A glutamate stands out at this site on the metal dependent phosphohydrolase of Thermanaerovibrio acidaminovorans, a charged residue set among the methionine, leucines and alanine of a largely hydrophobic helix face. The binder was a 120-residue nanobody, and each variant was made from the best design so far, the incumbent. All structures and effects on binding here are a prediction model's presumably sensible guesses, and none was measured.

Target sequence: MNLQTSTPELDQSPWGAWRQSDPFRRYPVMWLLDGNTRLHSIRVMGIAVRIGRAAGLEGPRLETLSTAALLHDVGKVKVPEGVLLKGGVLNDHEKAMIQRHPVHSAEILSSEGFDPEVVEAVRHHHERFDGRGYPDGLSGNRIPLLSRIIALADSFDAMTSHRPYRRAMGVSQALGEIWHHRGDQFDPMLAELFVALFDERPLEGIPCDPHVPHRDLMHSVRVHREAC

Starting nanobody: QVQLQESGGGLVQPGGSLRLSCAASGSGGRINIMGWYRQDPGKGRELVALILYDGSTHYAGSVKGRFTISRDNAKNTVYLEMSSLKPEDTAVYYCNAAQLSREYELEQFWGQGTQVTVSS

Predicted complex (target, then binder):
């Protein structure tokens, strides 16, 4: 599967910066994902960039984080739809199938020639700081920094977004869960940074851009922002 | 390497106030995260307050409304204004700072600690 048919440099037109901010134009592979996964990916990108900037990432490293966060779930195209969209409890086989998506994401992006740092970041975005995650069971600082950032953003969005089987948490409750799991699921310093960053200004910098063209994206962002 | 120097601890009566200061030197750049932790005798170190470079803050529930953290980015200095002090606030208070290393890892630094004692 060719998930990246073209990655041209920013053109010289006055609207180049605007086109740069439209993830669906730059990465057409995103259209292979269902609409909810695309919206999730855009929100995770916004949350991750805010964390990364607060942690001190700038320039190319912040762009690498942005790309990895946006594309972290691309491997879900390899998960059977009946498993991916199942309501209720997954059995062990179904869990194992979904748990392969970070490996699938890494394989897809590697075959498309993405920067190895992007590939490694998406591969490990479900590792846990305590080493009980997947796919490789990495722990602590052996987990790439960008993966540790994406894990926080991903978990926060998952907790604050409505699911077919579960209502979204409020922002305060989700921050409490992140705080409670600092040092086991999450990098403790990044988790503490995240809570400080979002406690006073929740959802600031998460894309609510009126230039996002798809109405479902705007509606889903507003539902997520309902906890704002 | 970042070095942290705390000051301002001491003995105070219940209901009193103290101001802790912590100056960072040797950073070579921006210190993104600064904070105060405390350690009761025989217990682990716990967060008291955290402040980010942009001024965003977070407080432990036990001190919220009584303590105020602030920072002076030009001086790389963090302050903790403690008011309405209680005997349970007695602890060694440690300054903490975190900075992105040249290897792009979030590296932490700790001060030596300053004793705060709240008793009659």
């Amino acid at each position: 599967m060719n998930l990246q048919t073209s990655t041209p440099e920013l053109d010289q037109s006055p609207w180049g910066a605007w086109r740069q901010s439209d993830p669906f134009r730059r990465y057409p592979v995103m259209w292979l994902l269902d609409g909810n996964t695309r919206l999730h990916s855009i929100r995770v990108m916004g949350i991750a960039v805010r964390i990364g900037r607060a942690a001190g990432l700038e320039g190319p490293r912040l762009e690498t984080l942005s790309t990895a966060a946006l594309l972290h779930d691309v491997g879900k195209v390899k998960v059977p739809e009946g498993v991916l969209l199942k309501g209720g409890v997954l059995n062990d086989h179904e869990k194992a199938m979904i748990q392969r998506h970070p490996v699938h994401s890494a394989e897809i992006l590697s075959s498309e020639g993405f920067d190895p740092e992007v590939v490694e970041a998406v591969r490990h975005h479900h590792e846990r700081f305590d080493g009980r995650g997947y796919p490789d069971g990495l722990s602590g600082n052996r987990i790439p920094l960008l993966s540790r950032i994406i894990a926080l953003a991903d978990s926060f969005d998952a907790m604050t977004s409505h699911r077919p089987y579960r209502r979204a948490m409020g922002v305060s409750q989700a921050l409490g869960e992140i705080w409670h799991h600092r040092g086991d699921q999450f990098d403790p310093m990044l988790a503490e940074l995240f809570v400080a960053l979002f406690d006073e200004r929740p959802l600031e910098g998460i894309p609510c851009d009126p230039h996002v063209p798809h109405r479902d994206l705007m509606h889903s962002v507003r539902v997520h922002r309902e906890a704002c | 390497q970042v070095q942290l120097q705390e000051s301002g601890g001491g003995l105070v009566q219940p209901g009193g106030s103290l101001r802790l200061s912590c100056a960072a030197s040797g950073s070579g750049g921006r210190i993104n995260i600064m904070g105060w932790y405390r350690q009761d005798p025989g217990k682990g170190r716990e967060l008291v307050a955290l402040i980010l470079y942009d001024g965003s803050t977070h407080y432990a529930g036990s001190v919220k409304g009584r303590f105020t953290i602030s920072r002076d980015n030009a001086k790389n200095t963090v302050y903790l204004e403690m008011s309405s002090l209680k005997p349970e606030d007695t602890a060694v208070y440690y300054c903490n700072a975190a900075q992105l290393s040249r290897e792009y890892e979030l590296e932490q630094f700790w001060g030596q600690g300053t004793q705060v004692t709240v008793s009659s």

Numbering runs sequentially along each chain and follows no antibody scheme. At the start, the binder's CDR2 and nearby framework covered target W179 and the stretch from E192 to E200. CDR1 met target A54, A55, M189 and L193, while CDR3 reached from target M189 across to L57, R61 and R148.

The first variant was L52→Y in CDR2, where the leucine lay against target L193, A196 and L197. Predicted affinity fell sharply. The complex could no longer be modelled with confidence, perhaps because this hydrophobic patch had no room for a rigid ring.

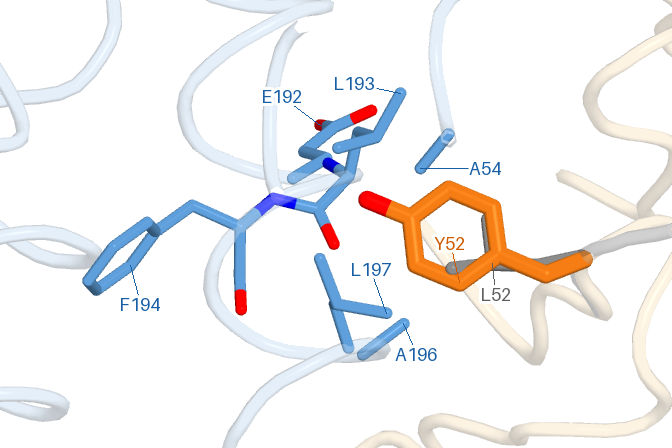
L52→Y laid onto the earlier pose, with the old side chain gray, the new one orange and target residues, including L193, A196 and L197, blue. Here and below, any dashes link polar atoms that lie close in one sampled model; only those that persist from model to model count as bonds in the text.

In CDR3, L100→Y replaced a leucine resting on the target loop residues G56 and L57. It scored far below the incumbent and gave no reliable pose. Packing against glycine means lying close to the backbone, which may have left little space for tyrosine.

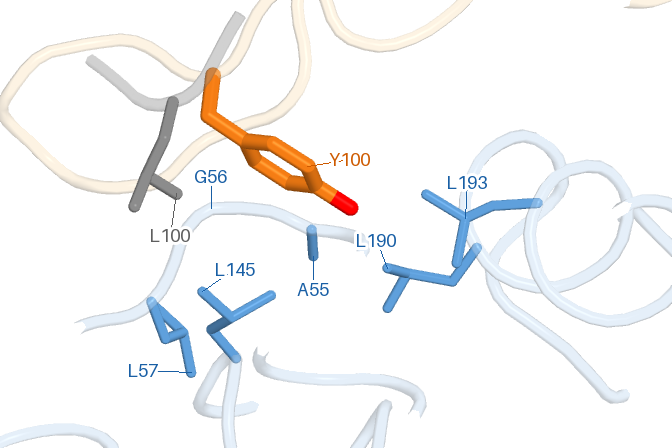
L100→Y beside target A55, G56 and L57.

Y104→W + E105→Y changed two CDR3 neighbours, the first in contact with target R61 and the second salt-bridged to target R148. The pair was predicted to impair binding severely, and the binder's placement became uncertain. Losing the charge pair is a plausible cause, but the two edits were not separated.

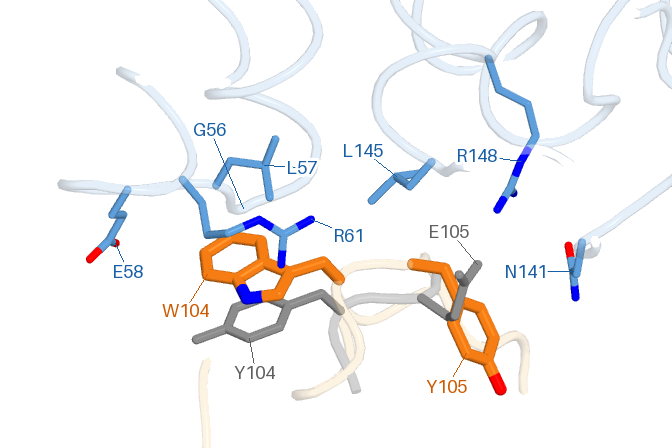
Y104→W + E105→Y laid onto the earlier pose, near target R61 and R148.

Next came S56→D, at a CDR2 serine that only grazed target A196 and L197. This was predicted to be very harmful, with no dependable pose. Such light contacts do not explain the result, though a carboxylate might sit poorly near target E200.

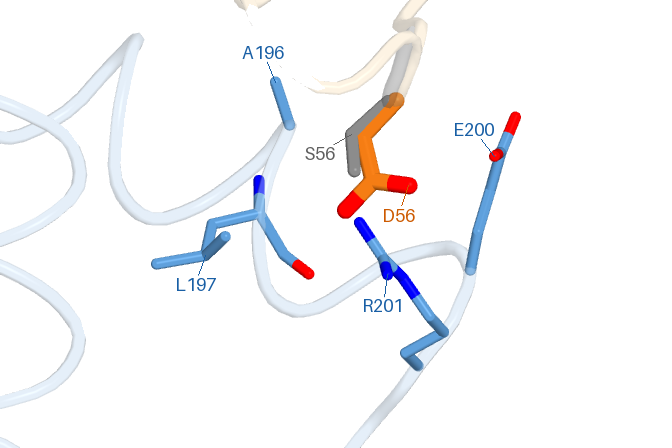
S56→D laid onto the earlier pose, near target A196, L197 and E200.

A98→I enlarged a CDR3 alanine that touched target M189. The variant scored far below the incumbent. No trustworthy pose emerged, so the contacts cannot say why isoleucine fared badly among these particular neighbours.

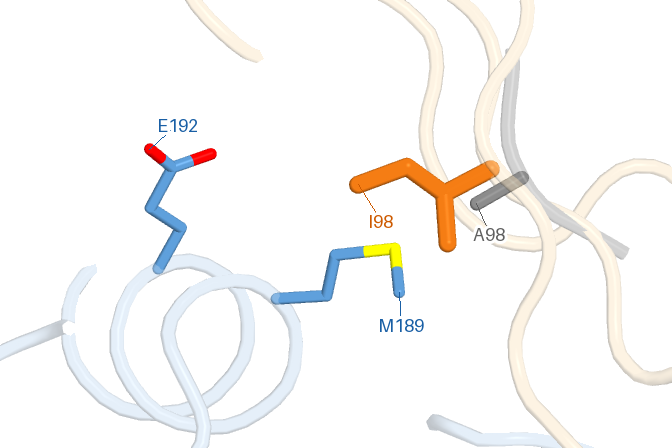
A98→I with target M189 and E192.

L52→F returned to the CDR2 leucine on target L193, A196 and L197. Predicted affinity dropped steeply, and the binding pose was left in doubt. Since phenylalanine lacks tyrosine's hydroxyl, the shared ring looked like the likelier problem.

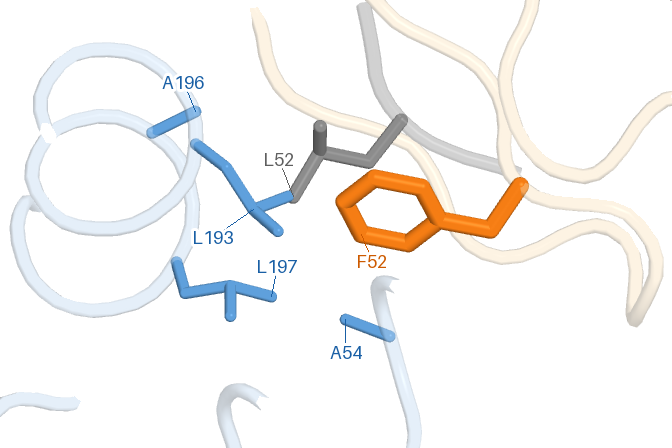
L52→F with target A54, L193, A196 and L197.

Y104→L removed the CDR3 ring that leaned on target R61. The edit was predicted to be harmless but brought no gain, so the starting design remained the incumbent. Leucine still touched R61, and the backbone of binder R102 gained a hydrogen bond to that arginine. An aromatic ring was apparently unnecessary here.

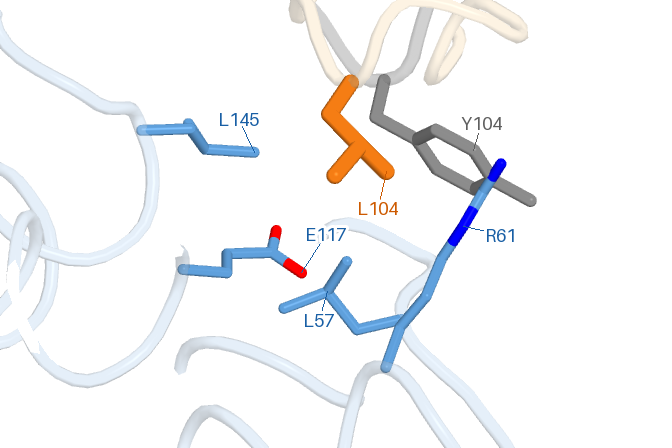
Y104→L near target L57, R61 and L145.

S56→E put a longer acid in place of the serine brushing target A196 and L197. It scored below the incumbent. The glutamate formed a salt bridge with target R50, but the pose shifted. Binder L52 and H58 picked up target A54 and L197, respectively, while binder I33, L47 and L50 lost target M189, W179 and E192. The new charge pair probably did not repay the lost central packing.

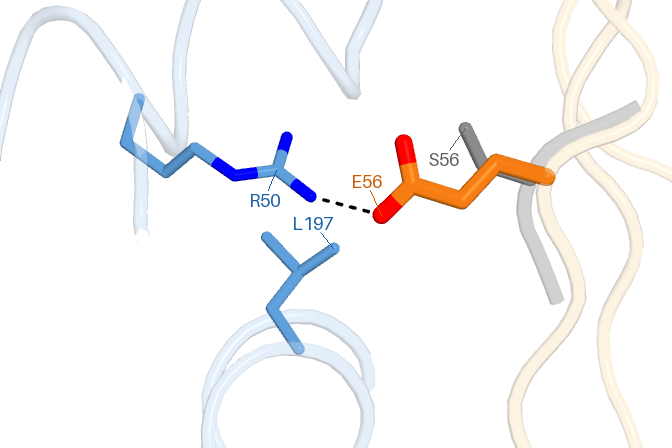
S56→E with target R50 and L197, the old binder laid onto the new pose.

Q108→R altered a glutamine near the end of CDR3 that lay against target M189. Predicted affinity rose greatly, and this variant became the incumbent. Arginine kept the M189 contact and added a salt bridge to target E192. Elsewhere, binder R30 gained a hydrogen bond to the backbone of target R53, while binder I33 and A98 eased away from M189. Arginine likely suited the spot because its aliphatic stem could cover the methionine while its charged tip reached the glutamate.

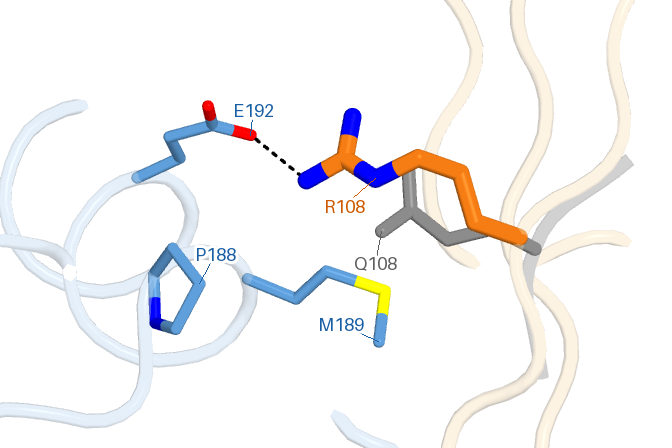
Q108→R with target P188, M189 and E192.

On that background, I33→L + A98→I changed a CDR1 residue touching target L193 and the CDR3 alanine that now scarcely reached target M189. The pair was predicted to improve binding and was carried forward. L33 contacted target E192 as well as L193, I98 settled against M189, and binder L100 gained target A55. Neither edit can take sole credit. A98→I had scored very poorly in the starting design, so R108, L33 or both presumably changed how it fitted.

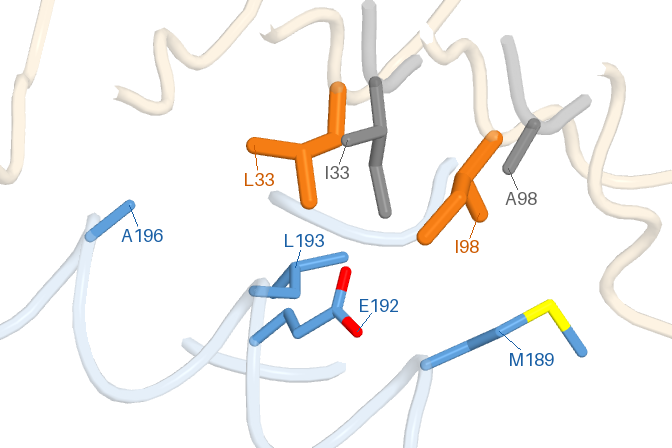
I33→L + A98→I with target M189, E192 and L193.

L52→W placed the largest aromatic where leucine met target L193, A196 and L197. It scored far below the incumbent. Tryptophan kept L193, lay against target A54 and hydrogen-bonded to its backbone, but gave up A196 and L197. Despite new salt bridges elsewhere, binder L33 and L50 lost target E192, and binder L47 lost target W179. Taken together, the three aromatics suggest that a ring here prevented the rest of the interface from seating.

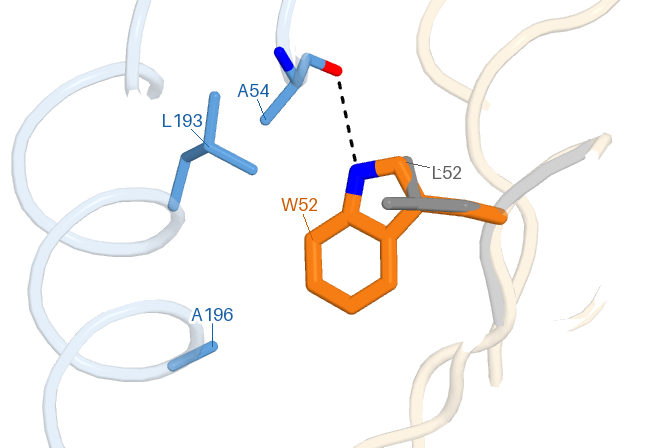
L52→W with target A54, L193 and A196, the old binder laid onto the new pose.

L50→F + I98→K replaced a CDR2 leucine on target E192 and the CDR3 isoleucine on target M189. Predicted affinity fell a long way. F50 touched target W179, E192 and A196, and K98 kept M189 while forming a salt bridge to E192. However, binder L33 lost E192 and binder L100 lost target A55. These contacts hardly explain so large a drop, though crowding by the ring or a second positive charge near binder R108 could have contributed.

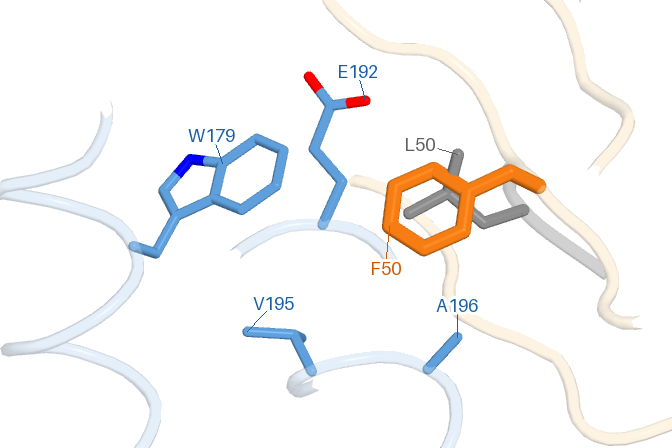
L50→F with target W179, E192, V195 and A196.

T57→I changed a CDR2 threonine that, in this incumbent, only skimmed target A196, D199 and E200. The variant scored about level and was not kept. Isoleucine made similarly faint contact with A196 and D199, suggesting that this edge position contributed little.

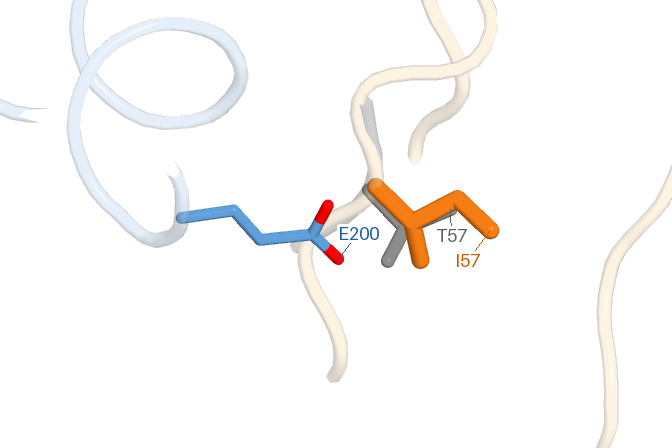
T57→I beside target E200.

In CDR1, N32→V replaced an asparagine that hydrogen-bonded to the backbone of target A54 and touched A55. The edit was predicted to be helpful and joined the incumbent. Valine retained A55 without the hydrogen bond. Binder E105 gained target N141, while binder L100 and Y104 lost target A55 and L57, respectively. A compact nonpolar side chain may have been cheaper to bury against alanine than an amide, which must shed water.

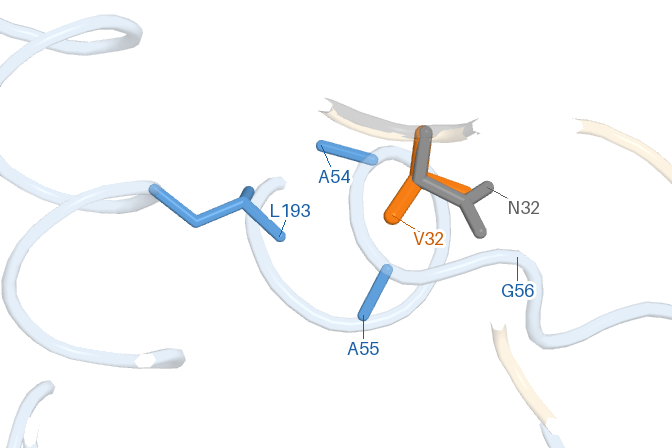
N32→V with target A54, A55 and G56.

I98→W + Y104→W enlarged the CDR3 residues resting on target M189 and R61. Together they were predicted to impair binding badly. W98 spread over target A55, M189 and L193, and W104 over target L57 and R61. Binder L106 gained target L145, but binder L100 lost target G56. The added bulk may have strained the loop, although neither tryptophan was tested alone.

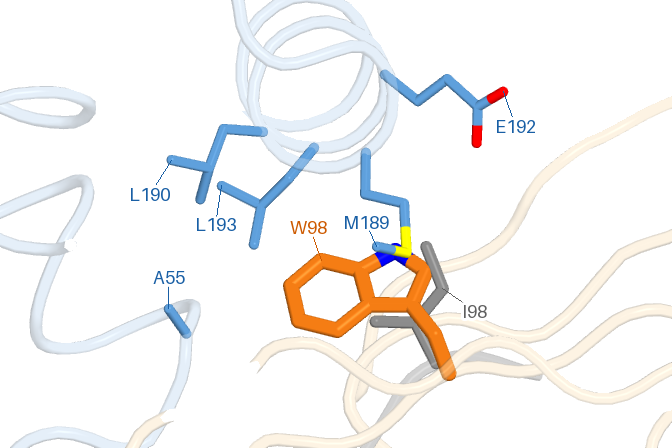
I98→W with target A55, M189 and L193.

V32→Y put a ring in place of the CDR1 valine on target A55. It scored below the incumbent. Tyrosine covered target A54, A55 and G56, and gains elsewhere included a hydrogen bond from binder S56 to target R201. The contacts do not account for the decline, but the position may simply prefer a small residue.

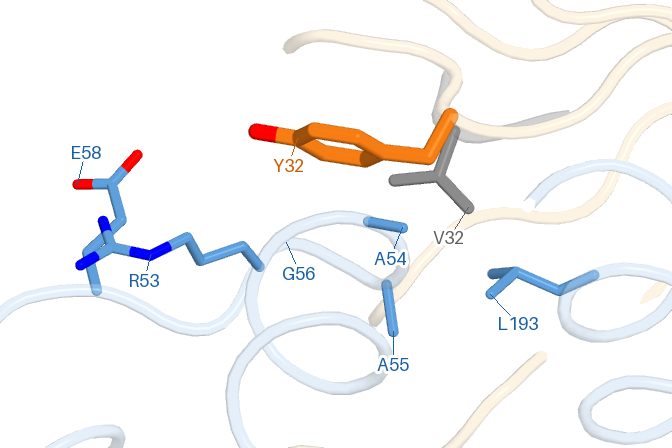
V32→Y with target A54, A55 and G56.

The best design overall was therefore N32→V + I33→L + A98→I + Q108→R. It scored far above the start, and its interface was predicted with confidence.

Final nanobody: QVQLQESGGGLVQPGGSLRLSCAASGSGGRIVLMGWYRQDPGKGRELVALILYDGSTHYAGSVKGRFTISRDNAKNTVYLEMSSLKPEDTAVYYCNAIQLSREYELERFWGQGTQVTVSS

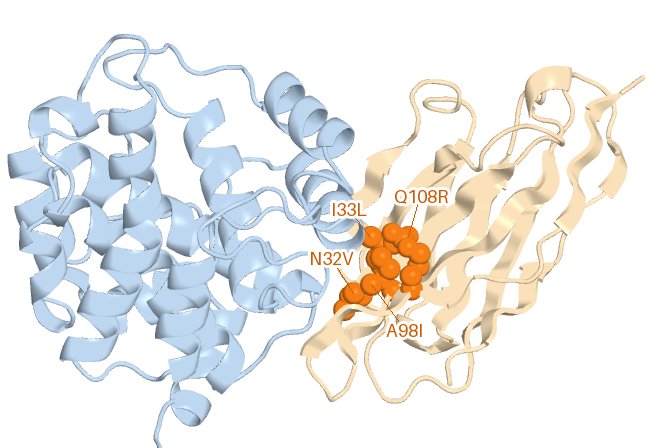
The final complex, with the target pale blue, the binder pale orange and the side chains that differ from the start as orange spheres.

The predictions favored a binder that covered the target's hydrophobic helix with medium-sized aliphatic side chains and gave target E192 polar partners. The clearest single gain came from arginine at binder position 108, which lay on target M189 and joined framework Y37 in engaging E192. Around it, binder L33, L50, L52, I98 and L106 covered the helix from M189 to L197, and binder L47 and L50 met target W179. Isoleucine at 98 was favored only in the company of L33 and R108.

Toward the edges, the predictions favored a small hydrophobe at binder position 32 and leucine at 100, and the best design retained binder E105 opposite target R148. Binder position 104 accepted tyrosine or leucine, and 57 accepted threonine or isoleucine. The predictions argued against aromatics at binder positions 32, 52 and 100, acids at 56, and the paired edits that added rings at 50, 98, 104 or 105. Extra contacts or salt bridges did not by themselves raise predicted affinity, especially when the packing on target W179 and E192 was lost.